# Designing a minibinder against an Actinomycetes SH3 domain-containing protein

The target was an SH3 domain-containing protein from Actinomycetes.

Target sequence: MALVVDKYVVIREFDTNVDANVELQNGDWIDISVTGSIWAGVWFTGRNGPNGWPGWSANNDSPLPGAAPFGVLGWTAEDNYFWIGSGMRRTYQNSTLGPGRTRLSFRINDDRPGNGDGAFIAKIQVWR

Starting binder sequence: MRDFDPRENELIKLLVKLFKENGVFSWHDASPISNEVYKAKAGEDITEEDQMDMVMQAIKEYQQ

The predicted pose of the binder on its target:
């Protein structure tokens, strides 16, 4: 295996689709670490880290309902939204992708972005 | 979080009632409703941190 991606991506509170400019294929080893903080624009919550508010459930209008609100999500065309939070380490696998590649993007699990501030920083490494 | 005293519990019940009446489905929708409740309580000896705790508890109860 060789390191084929080693980069940082900024995910701002108001972003709804942050293109990582990273393509994944089945068998890639993904290592993502996320740091930083945001305020989602809801006065009573204060600021949160990339795991959002664990123990709470995002509503049905959220990108990933049932997961923690205001945490960091990943997206691909094949997987739709998936949880990242403060990080993930796994082999990428999606049976519908086959031998192709898919494009990774990020957002926050927020049903109404744009009224807050702050950003997360994702460190992305992919081994192939 | 913590235990709430009887006055705090009455405010939590009021918040839950207002959330139900207004059909709150997002934390963003709870924000202006809760803010109006606390503005109406001018002179109350409730810290901002306690207000945050009470709104979070009301959301938890509302979603049950």
């Amino acid at each position: 295996m060789a390191l084929v991606v080693d980069k940082y991506v900024v995910i701002r509170e108001f972003d709804t689709n942050v293109d990582a400019n990273v393509e994944l294929q089945n068998g890639d080893w993904i290592d993502i670490s996320v740091t930083g903080s945001i305020w989602a624009g809801v006065w009573f919550t204060g600021r949160n880290g990339p795991n959002g508010w664990p123990g709470w459930s995002a509503n049905n209008d959220s990108p990933l309902p049932g997961a923690a609100p205001f945490g960091v999500l990943g997206w691909t065309a094949e997987d739709n939204y998936f949880w990242i939070g403060s990080g993930m380490r796994r082999t990428y696998q999606n049976s519908t992708l086959g031998p192709g590649r898919t494009r990774l993007s990020f957002r926050i699990n927020d049903d109404r972005p744009g009224n807050g501030d702050g950003a997360f920083i994702a460190k992305i490494q992919v081994w192939r | 979080m913590r235990d709430f005293d009887p006055r705090e519990n009455e405010l939590i019940k009021l918040l839950v009632k207002l959330f139900k009446e207004n059909g709150v489905f997002s934390w963003h929708d709870a924000s202006p409703i809760s803010n109006e409740v606390y503005k109406a309580k001018a002179g109350e000896d409730i810290t901002e941190e306690d207000q945050m705790d009470m709104v979070m508890q009301a959301i938890k109860e509302y979603q049950q």

Every structure and binding outcome described here was predicted by computation, not measured.

## 1. M52->L

M52->L appeared to impair predicted binding severely relative to the starting design, the first incumbent. In binder helix 3, M52 had rested against target W43 and F44, whereas the variant could not be placed reliably on the target. Leucine is also hydrophobic, but its shorter, branched side chain may have fitted those rings less well than flexible methionine.

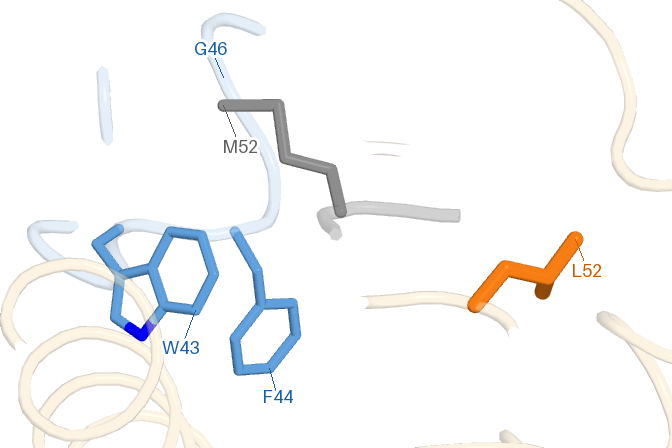
M52->L overlaid on the incumbent's pose, with the old side chain gray, the new one orange, and target W43, F44 and G46 blue. In every panel, a dashed line is a polar contact in that particular model; a bond that most other predictions lack is treated as absent in the text.

## 2. M56->L

Carrying M56->L, the binder was predicted to bind less well than the incumbent. Binder M56, a helical turn beyond M52, had touched target F44 and W56. With leucine the binding geometry became uncertain, suggesting that side-chain shape mattered here as well as hydrophobicity.

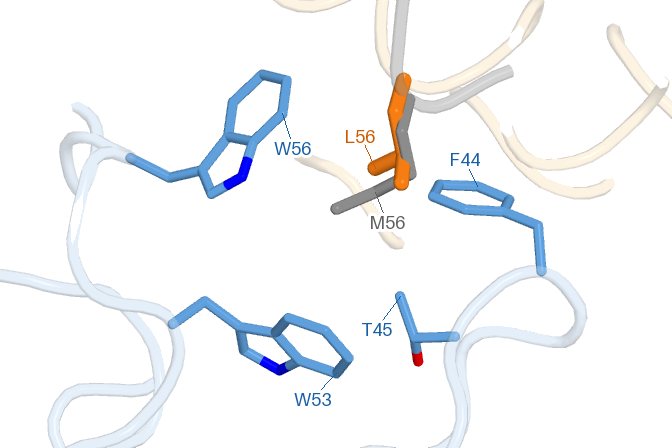
M56->L beside target F44, T45, W53 and W56.

## 3. F25->P and M56->A

Computationally, the binder carrying F25->P and M56->A bound much less favorably than the incumbent. The backbone of binder loop residue F25 had hydrogen-bonded to target N59, and no dependable pose emerged for the variant. Proline restricts the backbone, while alanine removes most of the side chain that had met target F44 and W56. Either could have been responsible.

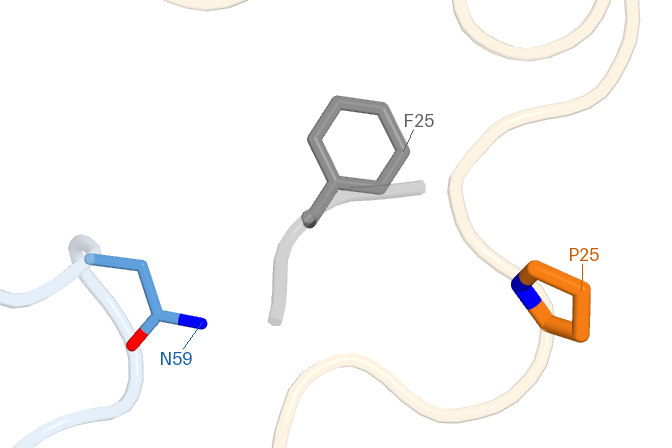
F25->P near target N59, overlaid on the incumbent's pose.

## 4. H28->F

Variant H28->F was predicted to lower affinity sharply. In binder helix 2, H28 had lain against target V42 and R112 and hydrogen-bonded to D110. Phenylalanine's larger, nonpolar ring probably suited this partly charged site poorly, although the variant's own contacts could not be established.

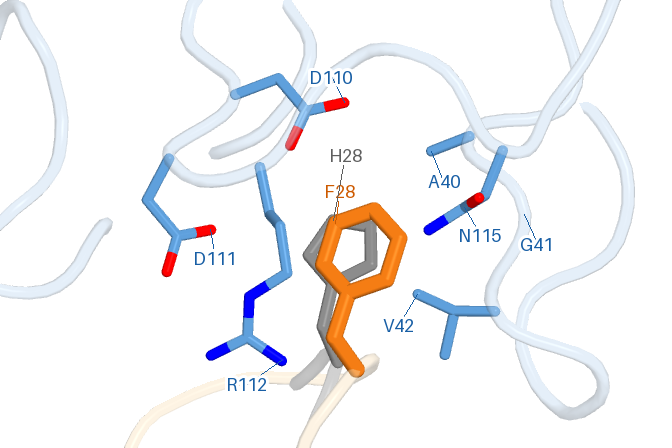
H28->F overlaid on the incumbent's pose, near target V42, D110 and R112.

## 5. H28->W and K60->D

With H28->W and K60->D, the modelled complex seemed far more loosely bound than the incumbent, and its arrangement was unclear. Tryptophan may have crowded the histidine site beside target D110. Aspartate replaced the long lysine chain that had leaned on target W56 with a short, negative one. The two effects could not be separated.

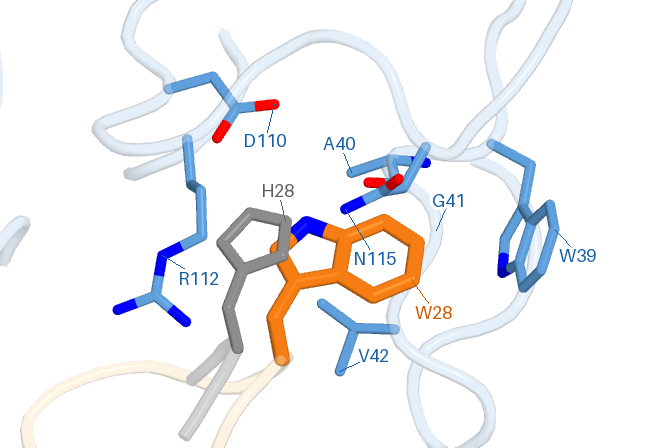
H28->W overlaid on the incumbent's pose, near target W39, V42, D110 and R112.

## 6. S31->V and M52->F

The variant with S31->V and M52->F was predicted to engage the target less strongly than the incumbent did. Binder S31 had hydrogen-bonded through its backbone to target W43, which binder M52 also touched. No trustworthy pose remained. Valine's low helix propensity or phenylalanine's rigid bulk might have disturbed this region.

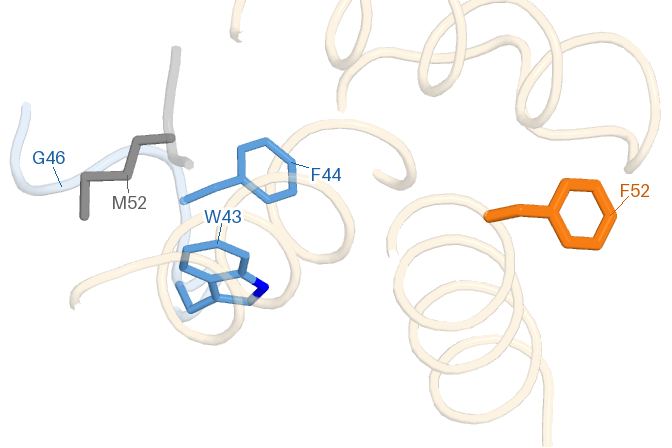
M52->F overlaid on the incumbent's pose, beside target W43, F44 and G46.

## 7. V37->M and Q63->R

Together, V37->M and Q63->R appeared to impair predicted binding greatly. Binder V37 had made no consistent target contact, and binder Q63 had only grazed target W56 and S57, yet the variant lacked a well-defined binding mode. The contacts did not explain so large a loss.

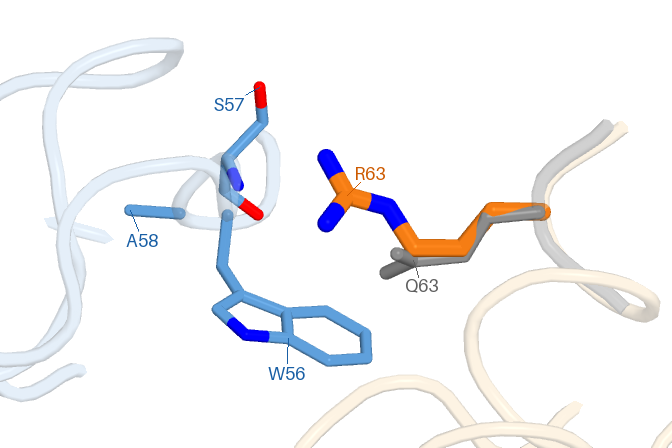
Q63->R overlaid on the incumbent's pose, near target W56, S57 and A58.

## 8. H28->E and V55->R

Carrying H28->E and V55->R, the binder fell far below the incumbent in predicted binding and could not be positioned with confidence. Glutamate would put a negative charge near target D110. Arginine would put a long, charged chain where binder V55 had nestled against target W43 and F44. Both were plausible liabilities, but neither was tested alone.

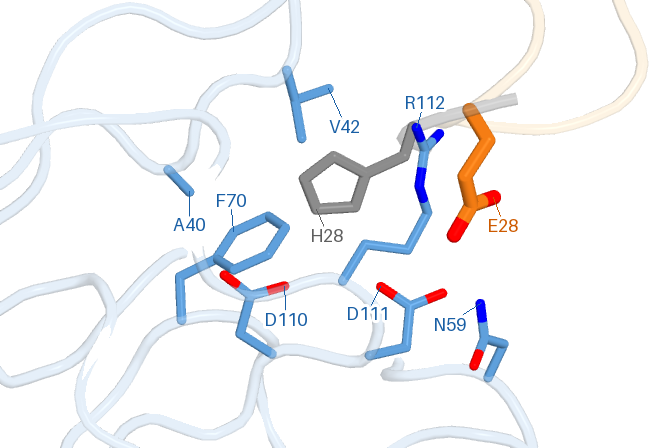
H28->E among target V42, D110, D111 and R112.

## 9. S34->Q

Computationally, the S34->Q binder bound much less favorably than the incumbent. In binder helix 2, S34 had both touched target W43 and hydrogen-bonded to it. Glutamine can also form hydrogen bonds but may have been too long for the space, though there was no reliable pose to confirm this.

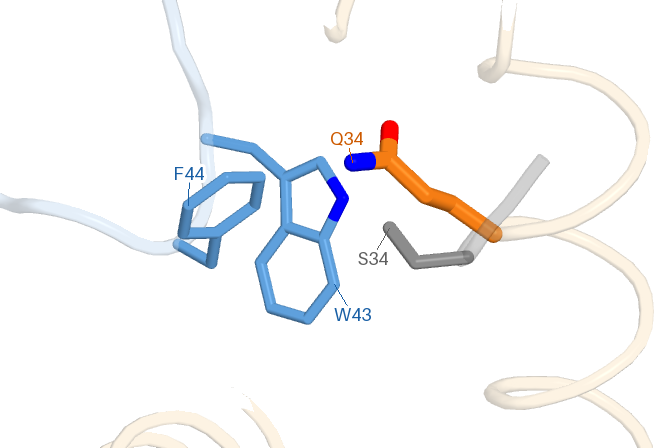
S34->Q overlaid on the incumbent's pose, beside target W43 and F44.

## 10. D29->Q

Variant D29->Q was computed to be strongly affinity-lowering. Binder D29 had formed a salt bridge with target R112, which neutral glutamine cannot reproduce. The variant's placement became uncertain, suggesting that the charge pair helped to anchor helix 2. The starting design remained the incumbent.

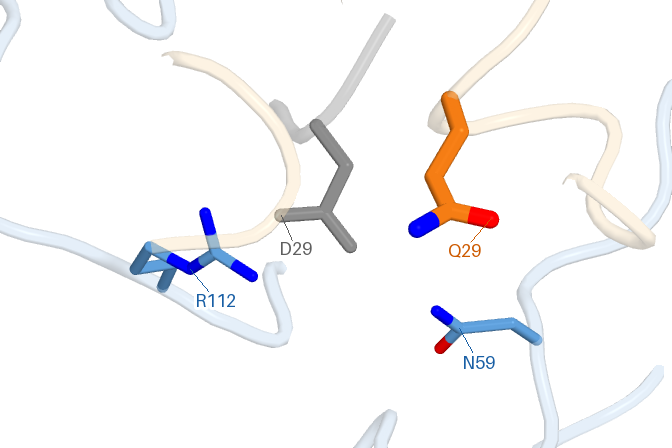
D29->Q overlaid on the incumbent's pose, near target N59 and R112.

## 11. F25->T

With F25->T, the modelled complex seemed more tightly bound, and this variant became the incumbent. Binder T25 kept the backbone hydrogen bond to target N59, a contact that needs no aromatic ring. Elsewhere, binder M1 came to rest against target W56. A smaller, polar side chain may have suited the loop better, though the local contacts gave no clear reason.

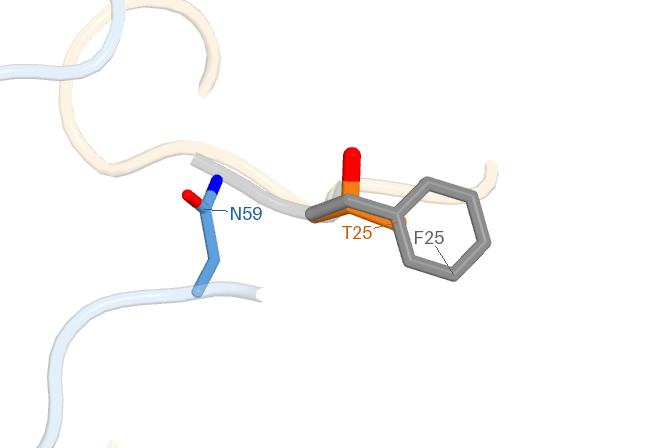
F25->T beside target N59.

## 12. Y38->F

The Y38->F variant was predicted to engage the target far more strongly than the incumbent did, and the mutation was carried forward alongside T25. In binder helix 2, both the old and the new ring lay against target W43, so the contacts alone did not account for the gain. Phenylalanine lacks only tyrosine's hydroxyl, and one possibility is that this polar group was costly to bury beside the tryptophan.

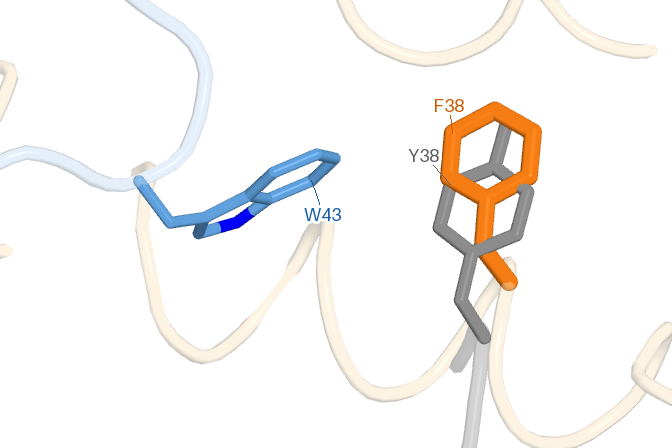
Y38->F beside target W43.

## 13. S31->A and N35->K

Together, S31->A and N35->K appeared to improve predicted binding. Binder A31 preserved the backbone hydrogen bond to target W43 and added a contact with target F44. Binder K35 touched target W43, as the asparagine had. Both new residues favor helices more than those they replaced, so a steadier helix 2 may have helped, but neither could be credited alone. Both joined T25 and F38 in the incumbent.

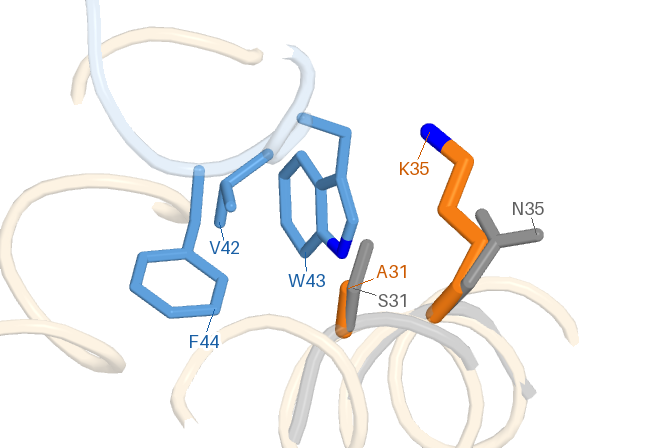
S31->A and N35->K with target V42, W43 and F44.

## 14. M56->V

Carrying M56->V, the binder was predicted to bind far less well than the incumbent. Binder M56 had by now reached target F44, T45, W53 and W56, with a backbone hydrogen bond to the last. Valine kept only the packing against target W56. Binder M1, A31 and M52 also lost touch with target W56, F44 and T45, respectively. As with leucine, a shorter, branched chain seemed unable to span this surface.

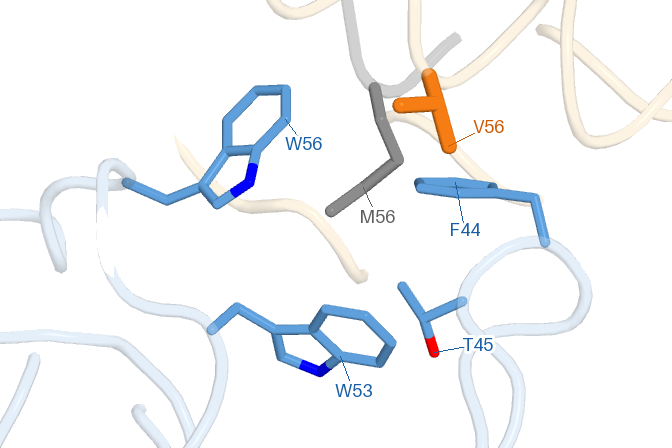
M56->V with target F44, T45, W53 and W56.

## 15. S26->L and H28->Y

Computationally, the binder carrying S26->L and H28->Y bound much less favorably than the incumbent. Binder L26 touched target D111 but lost serine's hydrogen bond to it. Binder Y28 kept histidine's contacts, including hydrogen bonds to target D110 and the R112 backbone, and added a hydrogen bond to the target A40 backbone and packing against N115.

Binder Q63 also gained contact with target S57, but binder W27 and A31 parted from target V42 and F44, respectively. Leucine beside a charged group, or displacement by the larger ring, may have outweighed the new contacts.

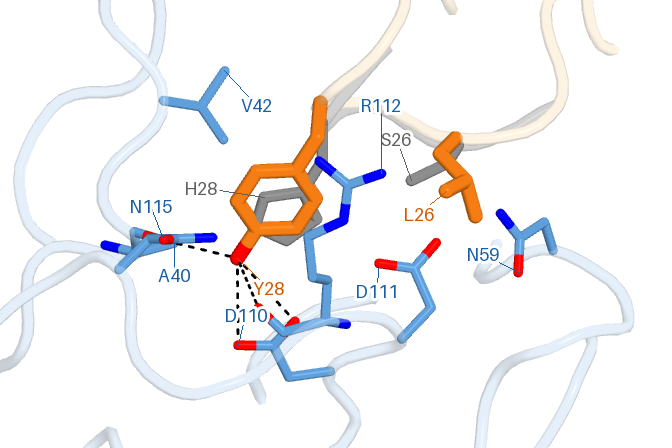
S26->L and H28->Y with target A40, V42, D110, D111, R112 and N115.

## 16. W27->P

Variant W27->P was predicted to lower affinity. Binder W27 had sat among target V42, F44, T45, W53, W56, P69 and F70, and proline no longer reached T45 or P69. Binder M1 and A31 lost their packing contacts, while binder H28 gained one with target F70 and binder T25 traded its backbone hydrogen bond to target N59 for a side-chain one. The small ring probably left this largely aromatic pocket underfilled.

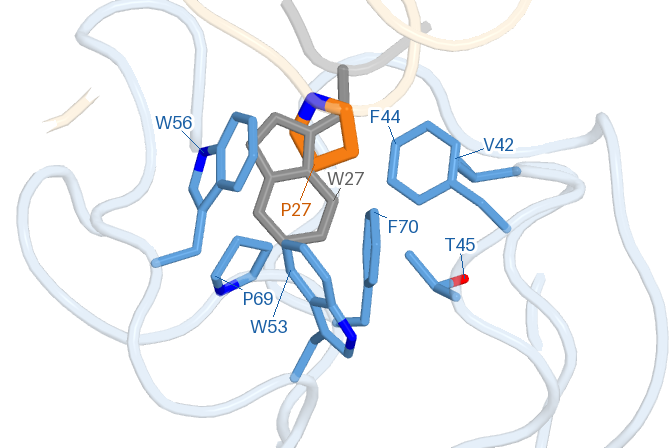
W27->P among target V42, F44, T45, W53, W56, P69 and F70.

## 17. K60->M

With K60->M, the modelled complex seemed about as tightly bound as the incumbent, which was retained. Methionine kept lysine's contact with target W56 and also reached target G55. This suggested that the long hydrocarbon stretch of binder K60 mattered more than its positive charge.

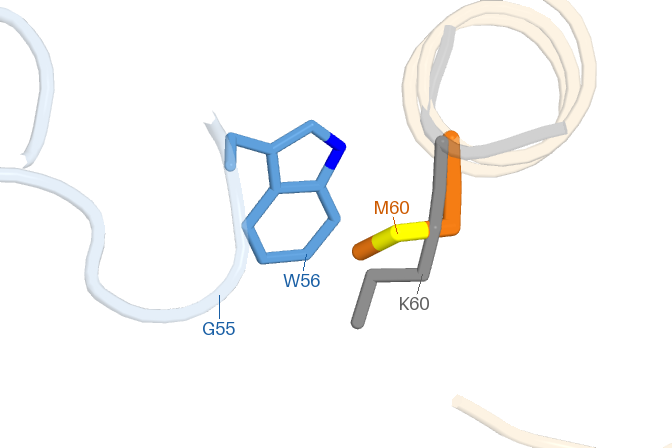
K60->M beside target G55 and W56.

## 18. V55->M

The V55->M variant was predicted to engage the target far less strongly than the incumbent did. Binder V55 had fitted against target W43 and F44, and methionine yielded no convincing bound arrangement. The site probably had little room for a longer side chain, consistent with the earlier variant containing V55->R.

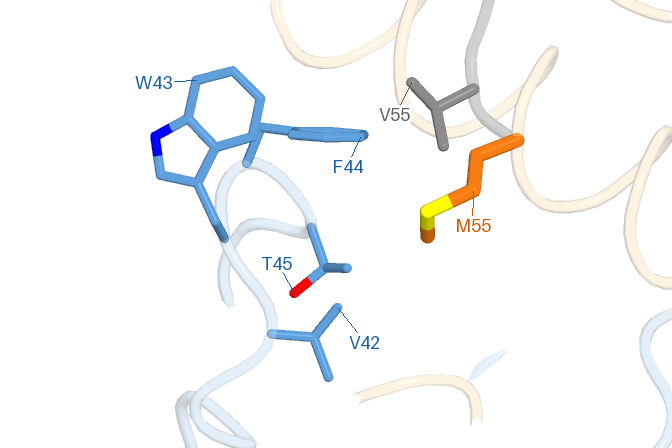
V55->M with target V42, W43, F44 and T45.

## 19. S26->R

S26->R appeared to impair predicted binding relative to the incumbent. Arginine replaced serine's hydrogen bond to target D111 with salt bridges to target D61 and D111, but it also approached the positive charge of target R112. Binder W27 lost contact with target V42, as did binder M56 with target T45. Repulsion and disturbed packing may have cost more than the salt bridges supplied.

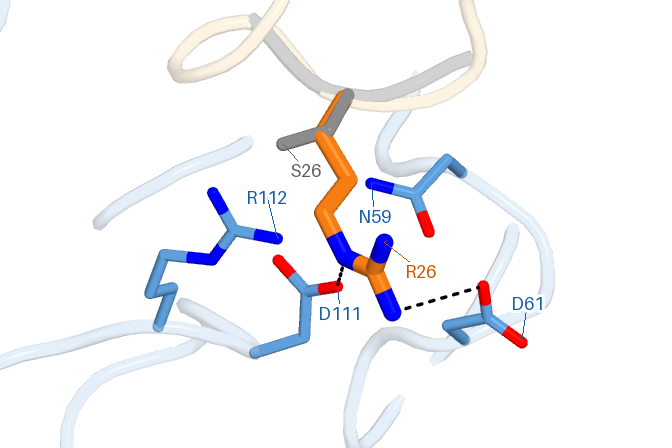
S26->R with target N59, D61, D111 and R112.

## The final design and what the target wants

The best design carried F25->T, S31->A, N35->K and Y38->F. It was predicted to bind far better than the starting design, with a confidently modelled interface.

Final binder sequence: MRDFDPRENELIKLLVKLFKENGVTSWHDAAPISKEVFKAKAGEDITEEDQMDMVMQAIKEYQQ

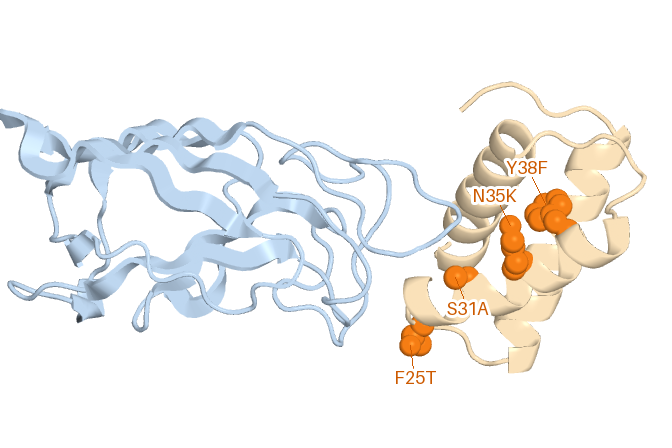
The whole final complex, with the target pale blue, the binder pale orange, and side chains that differ from the start as orange spheres.

The predictions favored a close fit of binder helices 2 and 3 around the target's aromatic loop residues W43, F44, W53 and W56. On the binder, that meant a large tryptophan at 27, flexible methionines at 52 and 56, a compact valine at 55, and phenylalanine over tyrosine at 38. Small serine was preferred to glutamine at 34, and A31 and K35 were favored as a pair. Position 60 accepted either lysine or methionine. Binder A30 and I59 also lined this surface but were never varied.

Toward target D110, D111 and R112, the predictions favored matching polar partners on the binder: histidine at 28, serine at 26 and negatively charged aspartate at 29, respectively. At binder position 25, whose backbone met target N59, threonine was preferred to phenylalanine.

The predictions argued against replacing the binder's helix 3 methionines with branched residues, lengthening the side chain at 34 or 55, neutralizing D29, or adding bulk at 26 and 28. Swaps that looked conservative were often costly in the models, and new contacts were no assurance of better predicted binding when existing packing was lost.